Designing a minibinder against a Burkholderiales PIN domain protein

The binder covers a mostly helical surface of the target, a PIN domain-containing protein from Burkholderiales. This surface combines a patch of nonpolar side chains with polar and charged neighbours. Every structure and outcome described here is computed, and none comes from a binding measurement.

Target sequence: MIYVDTTVIAALLMQEPNSAAAASWYTASEDELVSSVWTMTEFSQVLGWKQRSQQLNADQARSVWDCFQRLIGNDLRLLPLDALDYHRASQTAQDPASQLSASEALHLACAERAHAQGVATLNEALARQAQKLKIKPVPLTA

Starting binder, 93 residues: MSKEEVALLIERIVEELIEKYRKEAYERVERALDKGELLEIVKIDFTNKVRKEIKRRYGDLGSENIKKLKRKSSMKFLELIEEIIEEIRRRRR

The two are predicted to dock like this:
Amino acid sequence: MIYVDTTVIAALLMQEPNSAAAASWYTASEDELVSSVWTMTEFSQVLGWKQRSQQLNADQARSVWDCFQRLIGNDLRLLPLDALDYHRASQTAQDPASQLSASEALHLACAERAHAQGVATLNEALARQAQKLKIKPVPLTA
Amino acid sequence: MSKEEVALLIERIVEELIEKYRKEAYERVERALDKGELLEIVKIDFTNKVRKEIKRRYGDLGSENIKKLKRKSSMKFLELIEEIIEEIRRRRR
């Protein structure tokens, strides 16, 4: 089981610097892929920001959203959040050594509670913290 | 069937799928470039379309062999789509 965060989903579905590496990893993966219901909300915010910054037009954003819904229906299972995830995330987010935002801490907490064997993320701080918890970061750099 | 025979069967199925869908992949990429659709979406959608076809047609291979077939097919289709993108861009210069 590999937990996939919002940064990787964005690279899969939009033009990002690591899109080729993300696509290569995704197509070669034999693992069960999961994320969280938090990812749906965060990805929606990314689409809103991409439109406000004129990186996507409305038609493109709609196509990305529709593709994300198909991805959830086929290959990516969204895990529900638990109150324990928020509690664990608050501990990590308060730790100045973690360098995680609230969003990143919540992804890590969900991956930890789900007993994910690995994490797919383009966020270096999240990858480092996951590694400390023996959640293996997947190689996504070309 | 032996491991070697299964591997050869999977390679043959991948080649047949590539030939079956080559024209459709070309047309899909061409439409995306004409309409300004994100090529990332084309890659993911086509990959998932092929994976659904595999599940429908080859469900009797067993779950482990289906996983291998899906992985190898998806990698080959990603390569095909990249080649098509480069071919169309080269033609349009």
């Amino acid at each position: 089981m590999i937990y996939v965060d919002t940064t990787v989903i964005a690279a899969l579905l939009m033009q990002e610097p690591n899109s080729a590496a993300a696509a290569s990893w995704y197509t070669a993966s034999e693992d069960e892929l999961v994320s969280s219901v938090w990812t749906m909300t965060e990805f929606s915010q990314v689409l809103g920001w991409k439109q406000r910054s004129q990186q996507l037009n409305a038609d493109q954003a709609r196509s990305v959203w529709d593709c994300f819904q198909r991805l959830i229906g086929n290959d990516l299972r969204l895990l529900p959040l638990d109150a324990l995830d928020y509690h664990r995330a608050s501990q990590t987010a308060q730790d100045p050594a973690s360098q995680l935002s609230a969003s990143e801490a919540l992804h890590l907490a969900c991956a930890e509670r789900a007993h994910a064997q690995g994490v797919a993320t383009l966020n270096e701080a999240l990858a480092r913290q996951a590694q400390k918890l023996k959640i293996k970061p997947v190689p996504l750099t070309a | 069937m032996s491991k070697e025979e299964v591997a050869l069967l999977i390679e043959r199925i991948v080649e047949e799928l590539i030939e079956k869908y080559r024209k459709e992949a070309y047309e899909r990429v061409e439409r995306a470039l004409d309409k300004g659709e994100l090529l990332e979406i084309v890659k993911i959608d086509f990959t998932n379309k092929v994976r659904k076809e595999i599940k429908r047609r080859y469900g009797d291979l067993g779950s482990e062999n289906i996983k291998k077939l899906k992985r190898k097919s998806s990698m080959k289709f990603l390569e095909l789509i990249e080649e098509i993108i480069e071919e169309i861009r080269r033609r349009r210069r």

At the start, the binder's helix 2 lies across the target's L12, L13, Y26 and C67 and forms salt bridges with its R70 and D75. The preceding loop reaches the target's M14, L56 and Q60, while helix 3 rests against its T27, A28 and E30. Each mutant is compared with the parent, meaning the best design so far, and all mutations are in the binder.

1. What is the net effect on binding when the parent is given E40N? Prediction: a large net gain. In helix 2, E40 rests against the target's L13, M14 and Q15. N40 instead forms hydrogen bonds with the target's S19 and the backbone of its M14. A shorter, neutral amide can both donate and accept hydrogen bonds, which probably suits this site better than a carboxylate. Nearby, binder I41 shifts from the target's S63 to its L13, and binder E37 picks up S63. This mutant becomes the parent.

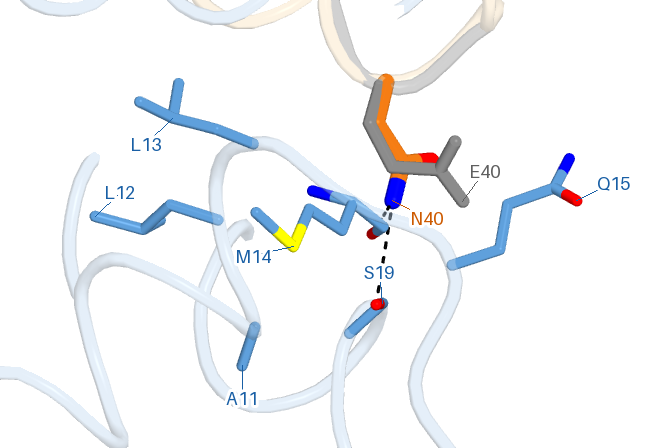
E40N, with the old side chain in gray, the new one in orange and target residues, including L13, M14, Q15 and S19, in blue. The close-ups each come from a single predicted structure, whose polar contacts are dashed; some don't hold up in repeat predictions, and the text doesn't count them.

2. How would K68D change the interaction with the target? Prediction: it would weaken it. K68, in helix 3, only grazes the target's E30, and D68 makes no lasting contact. Binder N48 and K52 also lose contacts around the target's R70 and N74. Replacing a positive charge with a negative one near E30 may be unfavourable even without close contact. The parent stays.

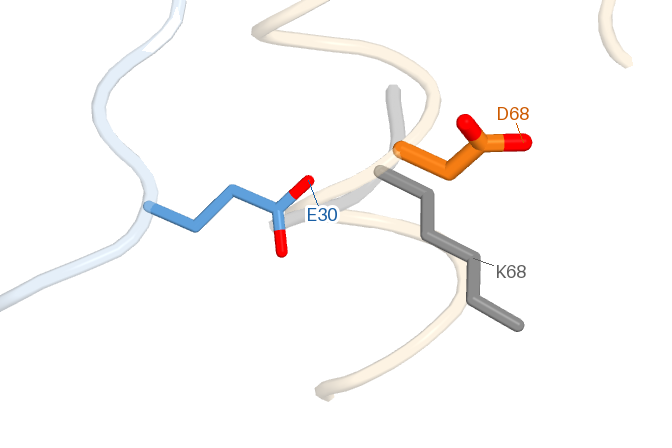
K68D beside the target's E30.

3. How would you characterise the impact of R51I + K52R + K68I + L78K on the bound state? Prediction: it is strongly destabilised. In the parent's helix 2, R51 bonds to the target's S29 backbone and pairs with its D75, while K52 leans on its N74. In helix 3, K68 and L78 brush the target's E30 and T27. The mutant cannot be placed reliably on the target, so its contacts are unknown. Isoleucine cannot form the salt bridge, a plausible cost, but no single mutation can be blamed. None is kept.

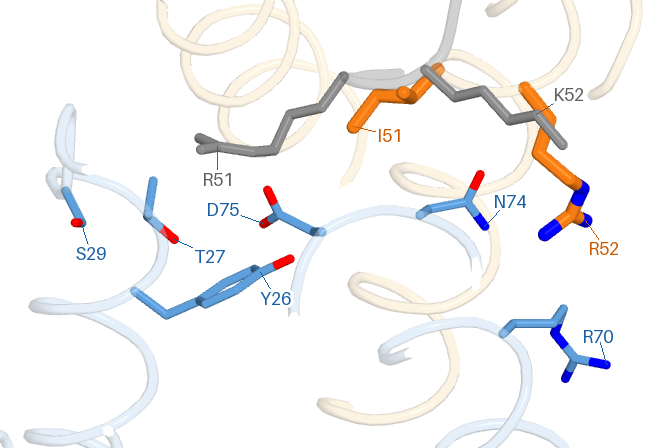
R51I + K52R, with target residues including S29, N74 and D75.

4. Would ordering R71Y give me a better binder than I have now? Prediction: no, a much worse one. From helix 3, R71 lies against the target's A28 and E30 and donates a hydrogen bond to the A28 backbone. Y71 keeps only the packing against A28. A stiff, neutral ring seems a poor substitute for a flexible, positive side chain beside this acidic loop. The parent keeps R71.

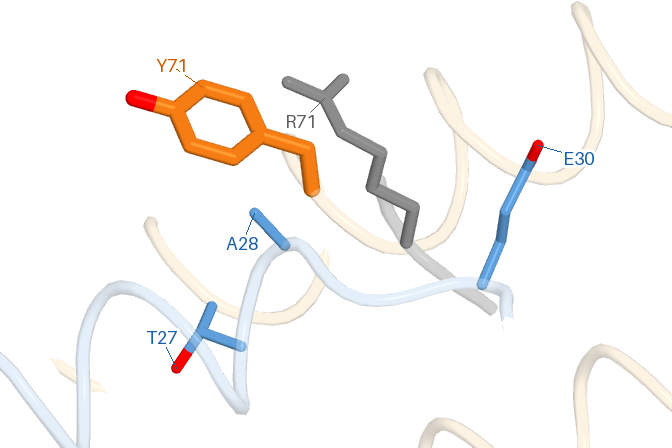
R71Y near the target's T27, A28 and E30.

5. Is binding to the target preserved in the R71E mutant? Prediction: no, it is reduced. E71 loses arginine's hydrogen bond and packing at the target's A28 and hardly reaches its E30. Binder K52 gains a hydrogen bond to the target's N74, but binder N48 loses two. Repulsion from E30 cannot be the whole story, since neutral tyrosine fares worse still. Both mutants probably suffer from losing arginine's reach and charge. The parent is unchanged.

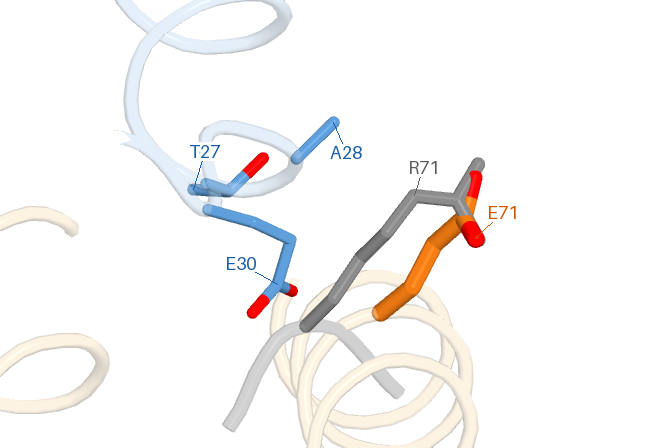
R71E near the target's T27, A28 and E30.

6. After I41Y, does the binder attach to the target better than before? Prediction: no, it attaches less well. I41, in helix 2, sits against the target's L13, V64 and C67. Y41 keeps these partners and adds a hydrogen bond to the target's S63. However, binder E37 loses its hold on S63, and binder N40 loses its bond to the target's M14 backbone. The larger ring appears to win contacts at its neighbours' expense. I41 stays for now.

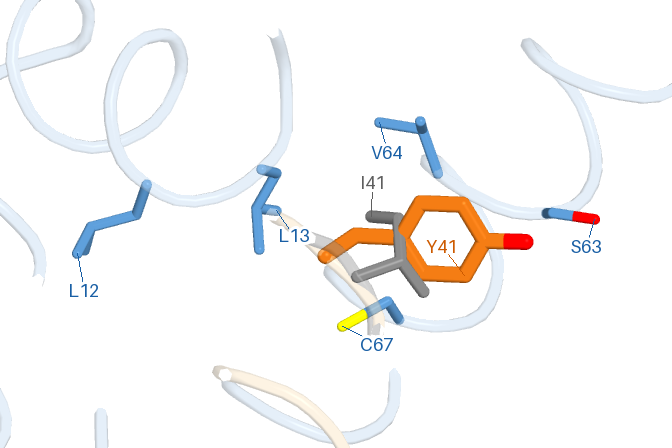
I41Y among the target's L13, S63, V64 and C67.

7. What does S74N do to binding overall? Prediction: a net loss. The binder's S74, in helix 3, fits against the target's T27, whereas asparagine makes only glancing contact. Binder R71 also loses its packing on the target's A28, and binder N48 loses hydrogen bonds to the target's R70 and N74. A small side chain may let helix 3 settle closer. The mutation is dropped.

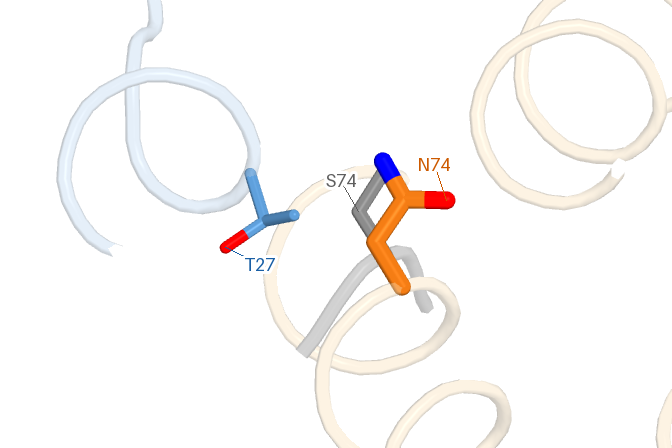
S74N beside the target's T27.

8. How would E37S + I41L + I44G + K52H change the interaction? Prediction: it would weaken it greatly. The binder adopts a different pose. S37 and H52 give up the parent's contacts with the target's S63 and N74. L41 and G44 leave the nonpolar patch and only skim the target's D66 and R70. Glycine removes the side chain that covers the target's L12, L13, Y26 and C67, and it also favours helices poorly. That is a likely cost, though these mutations are not separated. The parent stands.

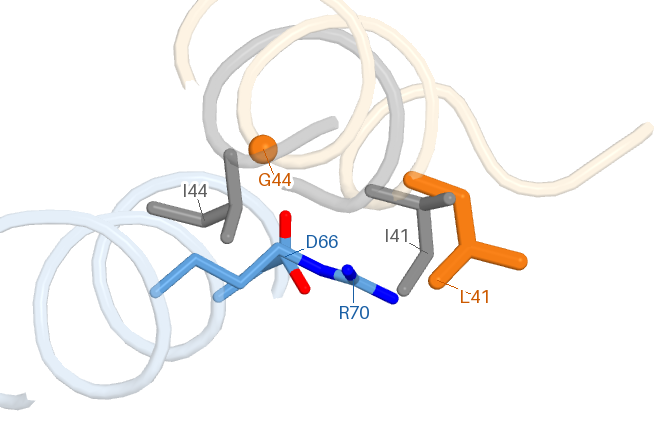
I44G + I41L near the target's D66 and R70, with the old binder laid onto the new pose.

9. What impact does M75I have on the bound state? Prediction: it is essentially unaltered. Both methionine and isoleucine make only light contact with the target's T27 from helix 3. Exchanging one nonpolar side chain for another seems to matter little at this edge of the interface. The parent keeps M75.

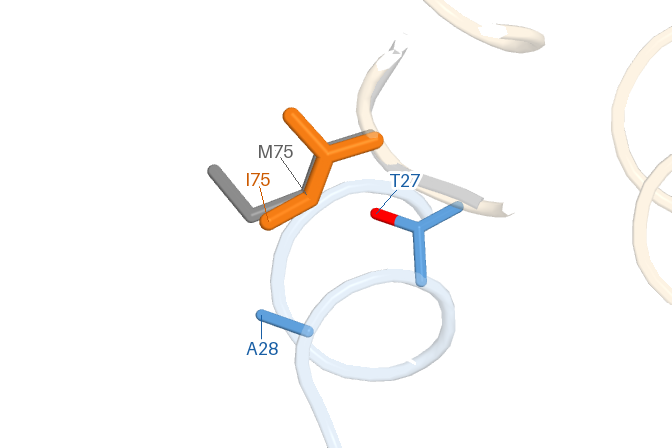
M75I near the target's T27 and A28.

10. Would ordering N48L give me a better binder? Prediction: yes, a better one. In helix 2, N48 forms hydrogen bonds with the target's N74 and R70 backbone. L48 trades them for packing against the target's R70, L71 and D75. Leucine favours helices and can cover L71 and the carbon atoms of its charged neighbours, which may outweigh the lost bonds. Binder N40 also gains a bond to the target's A11 backbone, and binder M75 settles against its A28. This mutant, carrying E40N + N48L, is the new parent.

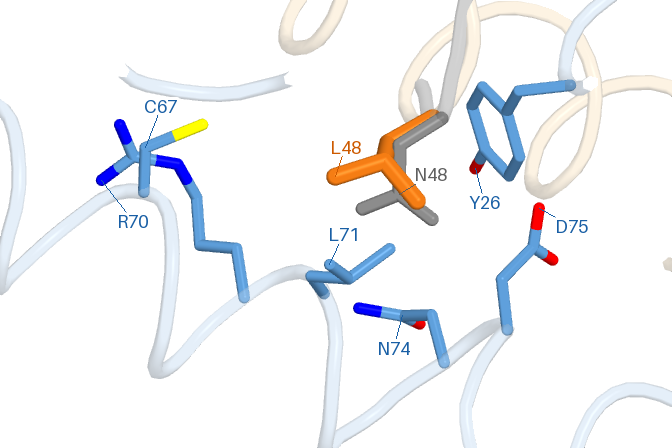
N48L with target residues including R70, L71, N74 and D75.

11. Does the G36P mutant preserve binding? Prediction: no, binding is reduced. In the loop before helix 2, the backbone of G36 forms a hydrogen bond with the target's Q60. P36 loses it and touches the target's Q15 instead. Binder E37 loses its bond to the target's S63, and binder L38 leaves its L56. Proline restricts the backbone and has no amide hydrogen, so it probably reshapes the loop. G36 is retained.

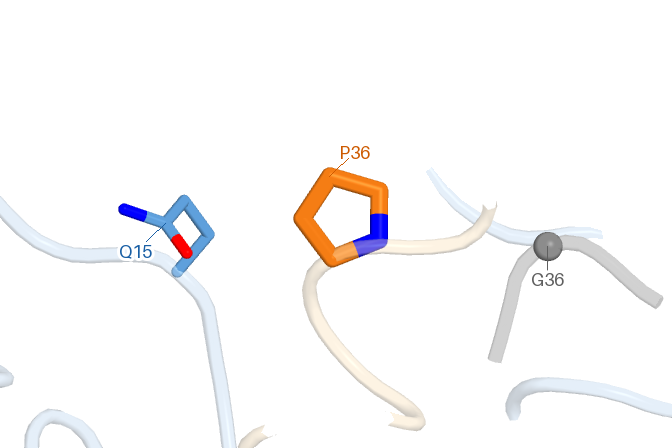
G36P near the target's Q15, with the old binder laid onto the new pose.

12. Does the binder attach better with R28H? Prediction: no, it attaches less well. Position 28 lies in helix 1, where neither side chain keeps contact with the target. The only contact lost is the hydrogen bond from binder E37 to the target's S63. An effect on the binder's own fold is possible, but the contacts leave the cause unclear. The parent stays.

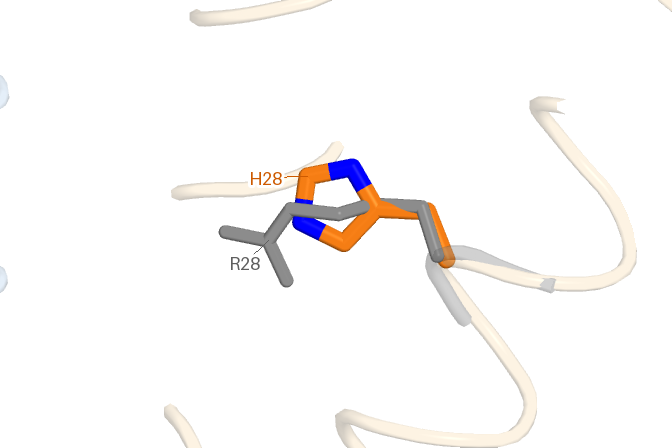
R28H, with no target residue close enough to be drawn.

13. What is the net effect of D45P on binding? Prediction: a large net loss. D45 forms a salt bridge with the target's R70, and with P45 no dependable bound arrangement emerges. Proline removes the charge and interrupts backbone hydrogen bonding within helix 2, the main contact helix. Either could contribute, so this mutant does not reveal the value of the salt bridge alone. D45 remains.

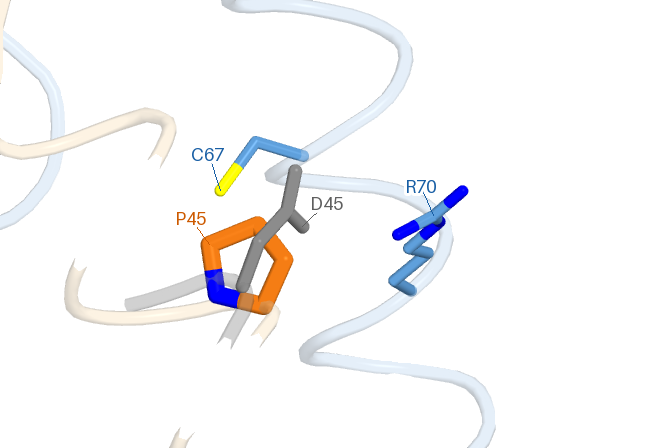
D45P near the target's C67 and R70.

14. How would K67Y affect the interaction? Prediction: it would weaken it greatly. In helix 3, both K67 and Y67 rest against the target's E30. The mutant loses binder N40's bond to the target's A11 backbone and binder M75's packing on its A28. Removing a positive charge beside E30 may matter, but these modest contact changes do not fully explain so large an effect. The parent keeps K67.

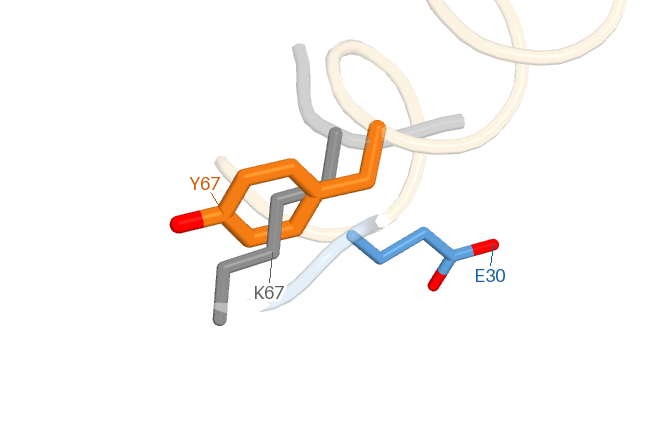
K67Y beside the target's E30.

15. How would you characterise the bound state after I41V + R51K + G62A + M75Q? Prediction: it is stabilised. The smaller V41 keeps the target's V64 and C67 but releases its L13. K51 preserves the salt bridge to the target's D75 while giving up arginine's contacts with its Y26 and T27. Loop position 62 stays clear of the target, and Q75 adds the target's T27 to the existing contact with A28. The contacts offer no clear reason for the gain, and no one mutation can take credit. All four pass into the new parent.

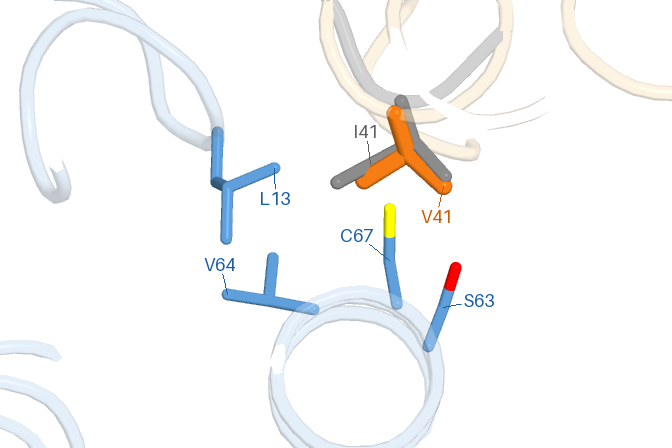
I41V among the target's L13, S63, V64 and C67.

16. Would ordering G36A + E37K + K67V + R71K give me a better binder than the parent? Prediction: no, a much worse one. A36 keeps the backbone bond to the target's Q60, but K37 loses glutamate's hydrogen bond and packing at its S63. V67 still touches the target's E30, though without a charge, and K71 preserves arginine's packing and its salt bridge to E30. The S63 contact is the visible loss, but its share of the effect is unknown. None of these mutations is kept.

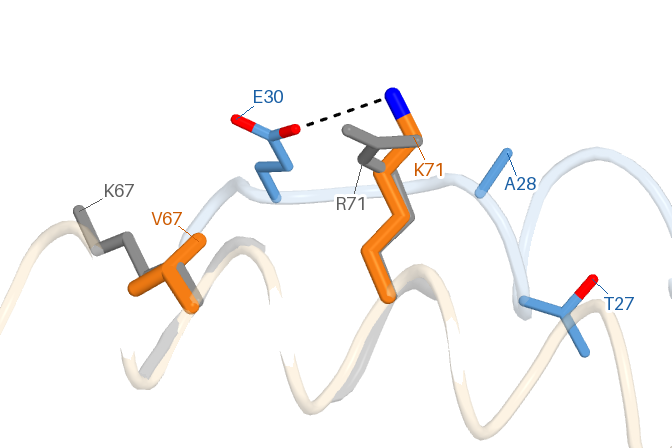
R71K + K67V near the target's T27, A28 and E30.

The best design overall is mutant 15, which carries E40N + I41V + N48L + R51K + G62A + M75Q. It is predicted to bind far better than the starting design, and its interface is modelled with confidence.

Final sequence: MSKEEVALLIERIVEELIEKYRKEAYERVERALDKGELLNVVKIDFTLKVKKEIKRRYGDLASENIKKLKRKSSQKFLELIEEIIEEIRRRRR

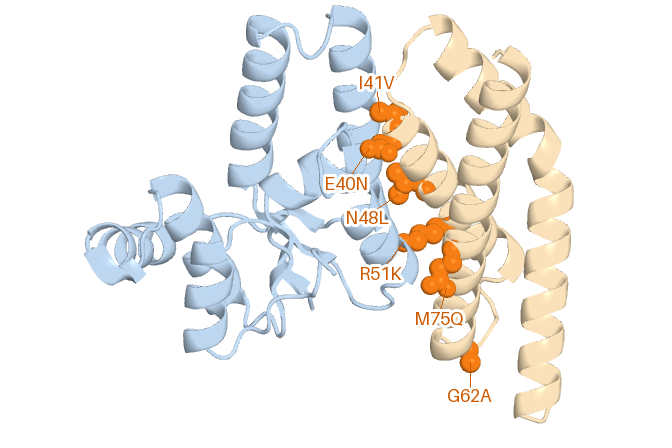
The whole final complex, with the target in pale blue, the binder in pale orange and side chains that differ from the start as orange spheres.

What does this target want from a binder? The predictions favour an intact helix 2 with aliphatic side chains on its contact face: valine or isoleucine at 41 against the target's V64 and C67, isoleucine at 44 over its L12, L13, Y26 and C67, and leucine at 48 against its L71. Asparagine at 40, bonding to the target's M14 backbone and S19, gives the largest predicted gain. The best design also keeps an acid at 45 for the target's R70 and a base at 51 for its D75, although neither salt bridge is tested in isolation.

Around that helix, the predictions favour keeping binder G36 and E37 against the target's Q60 and S63, positive side chains at 67, 68 and 71 near its E30, and a small serine at 74 against its T27. Position 75 appears more tolerant. They count against proline at 36 or 45, tyrosine at 41, 67 or 71, acids at 68 or 71, and histidine at 28, even though that position lies away from the interface.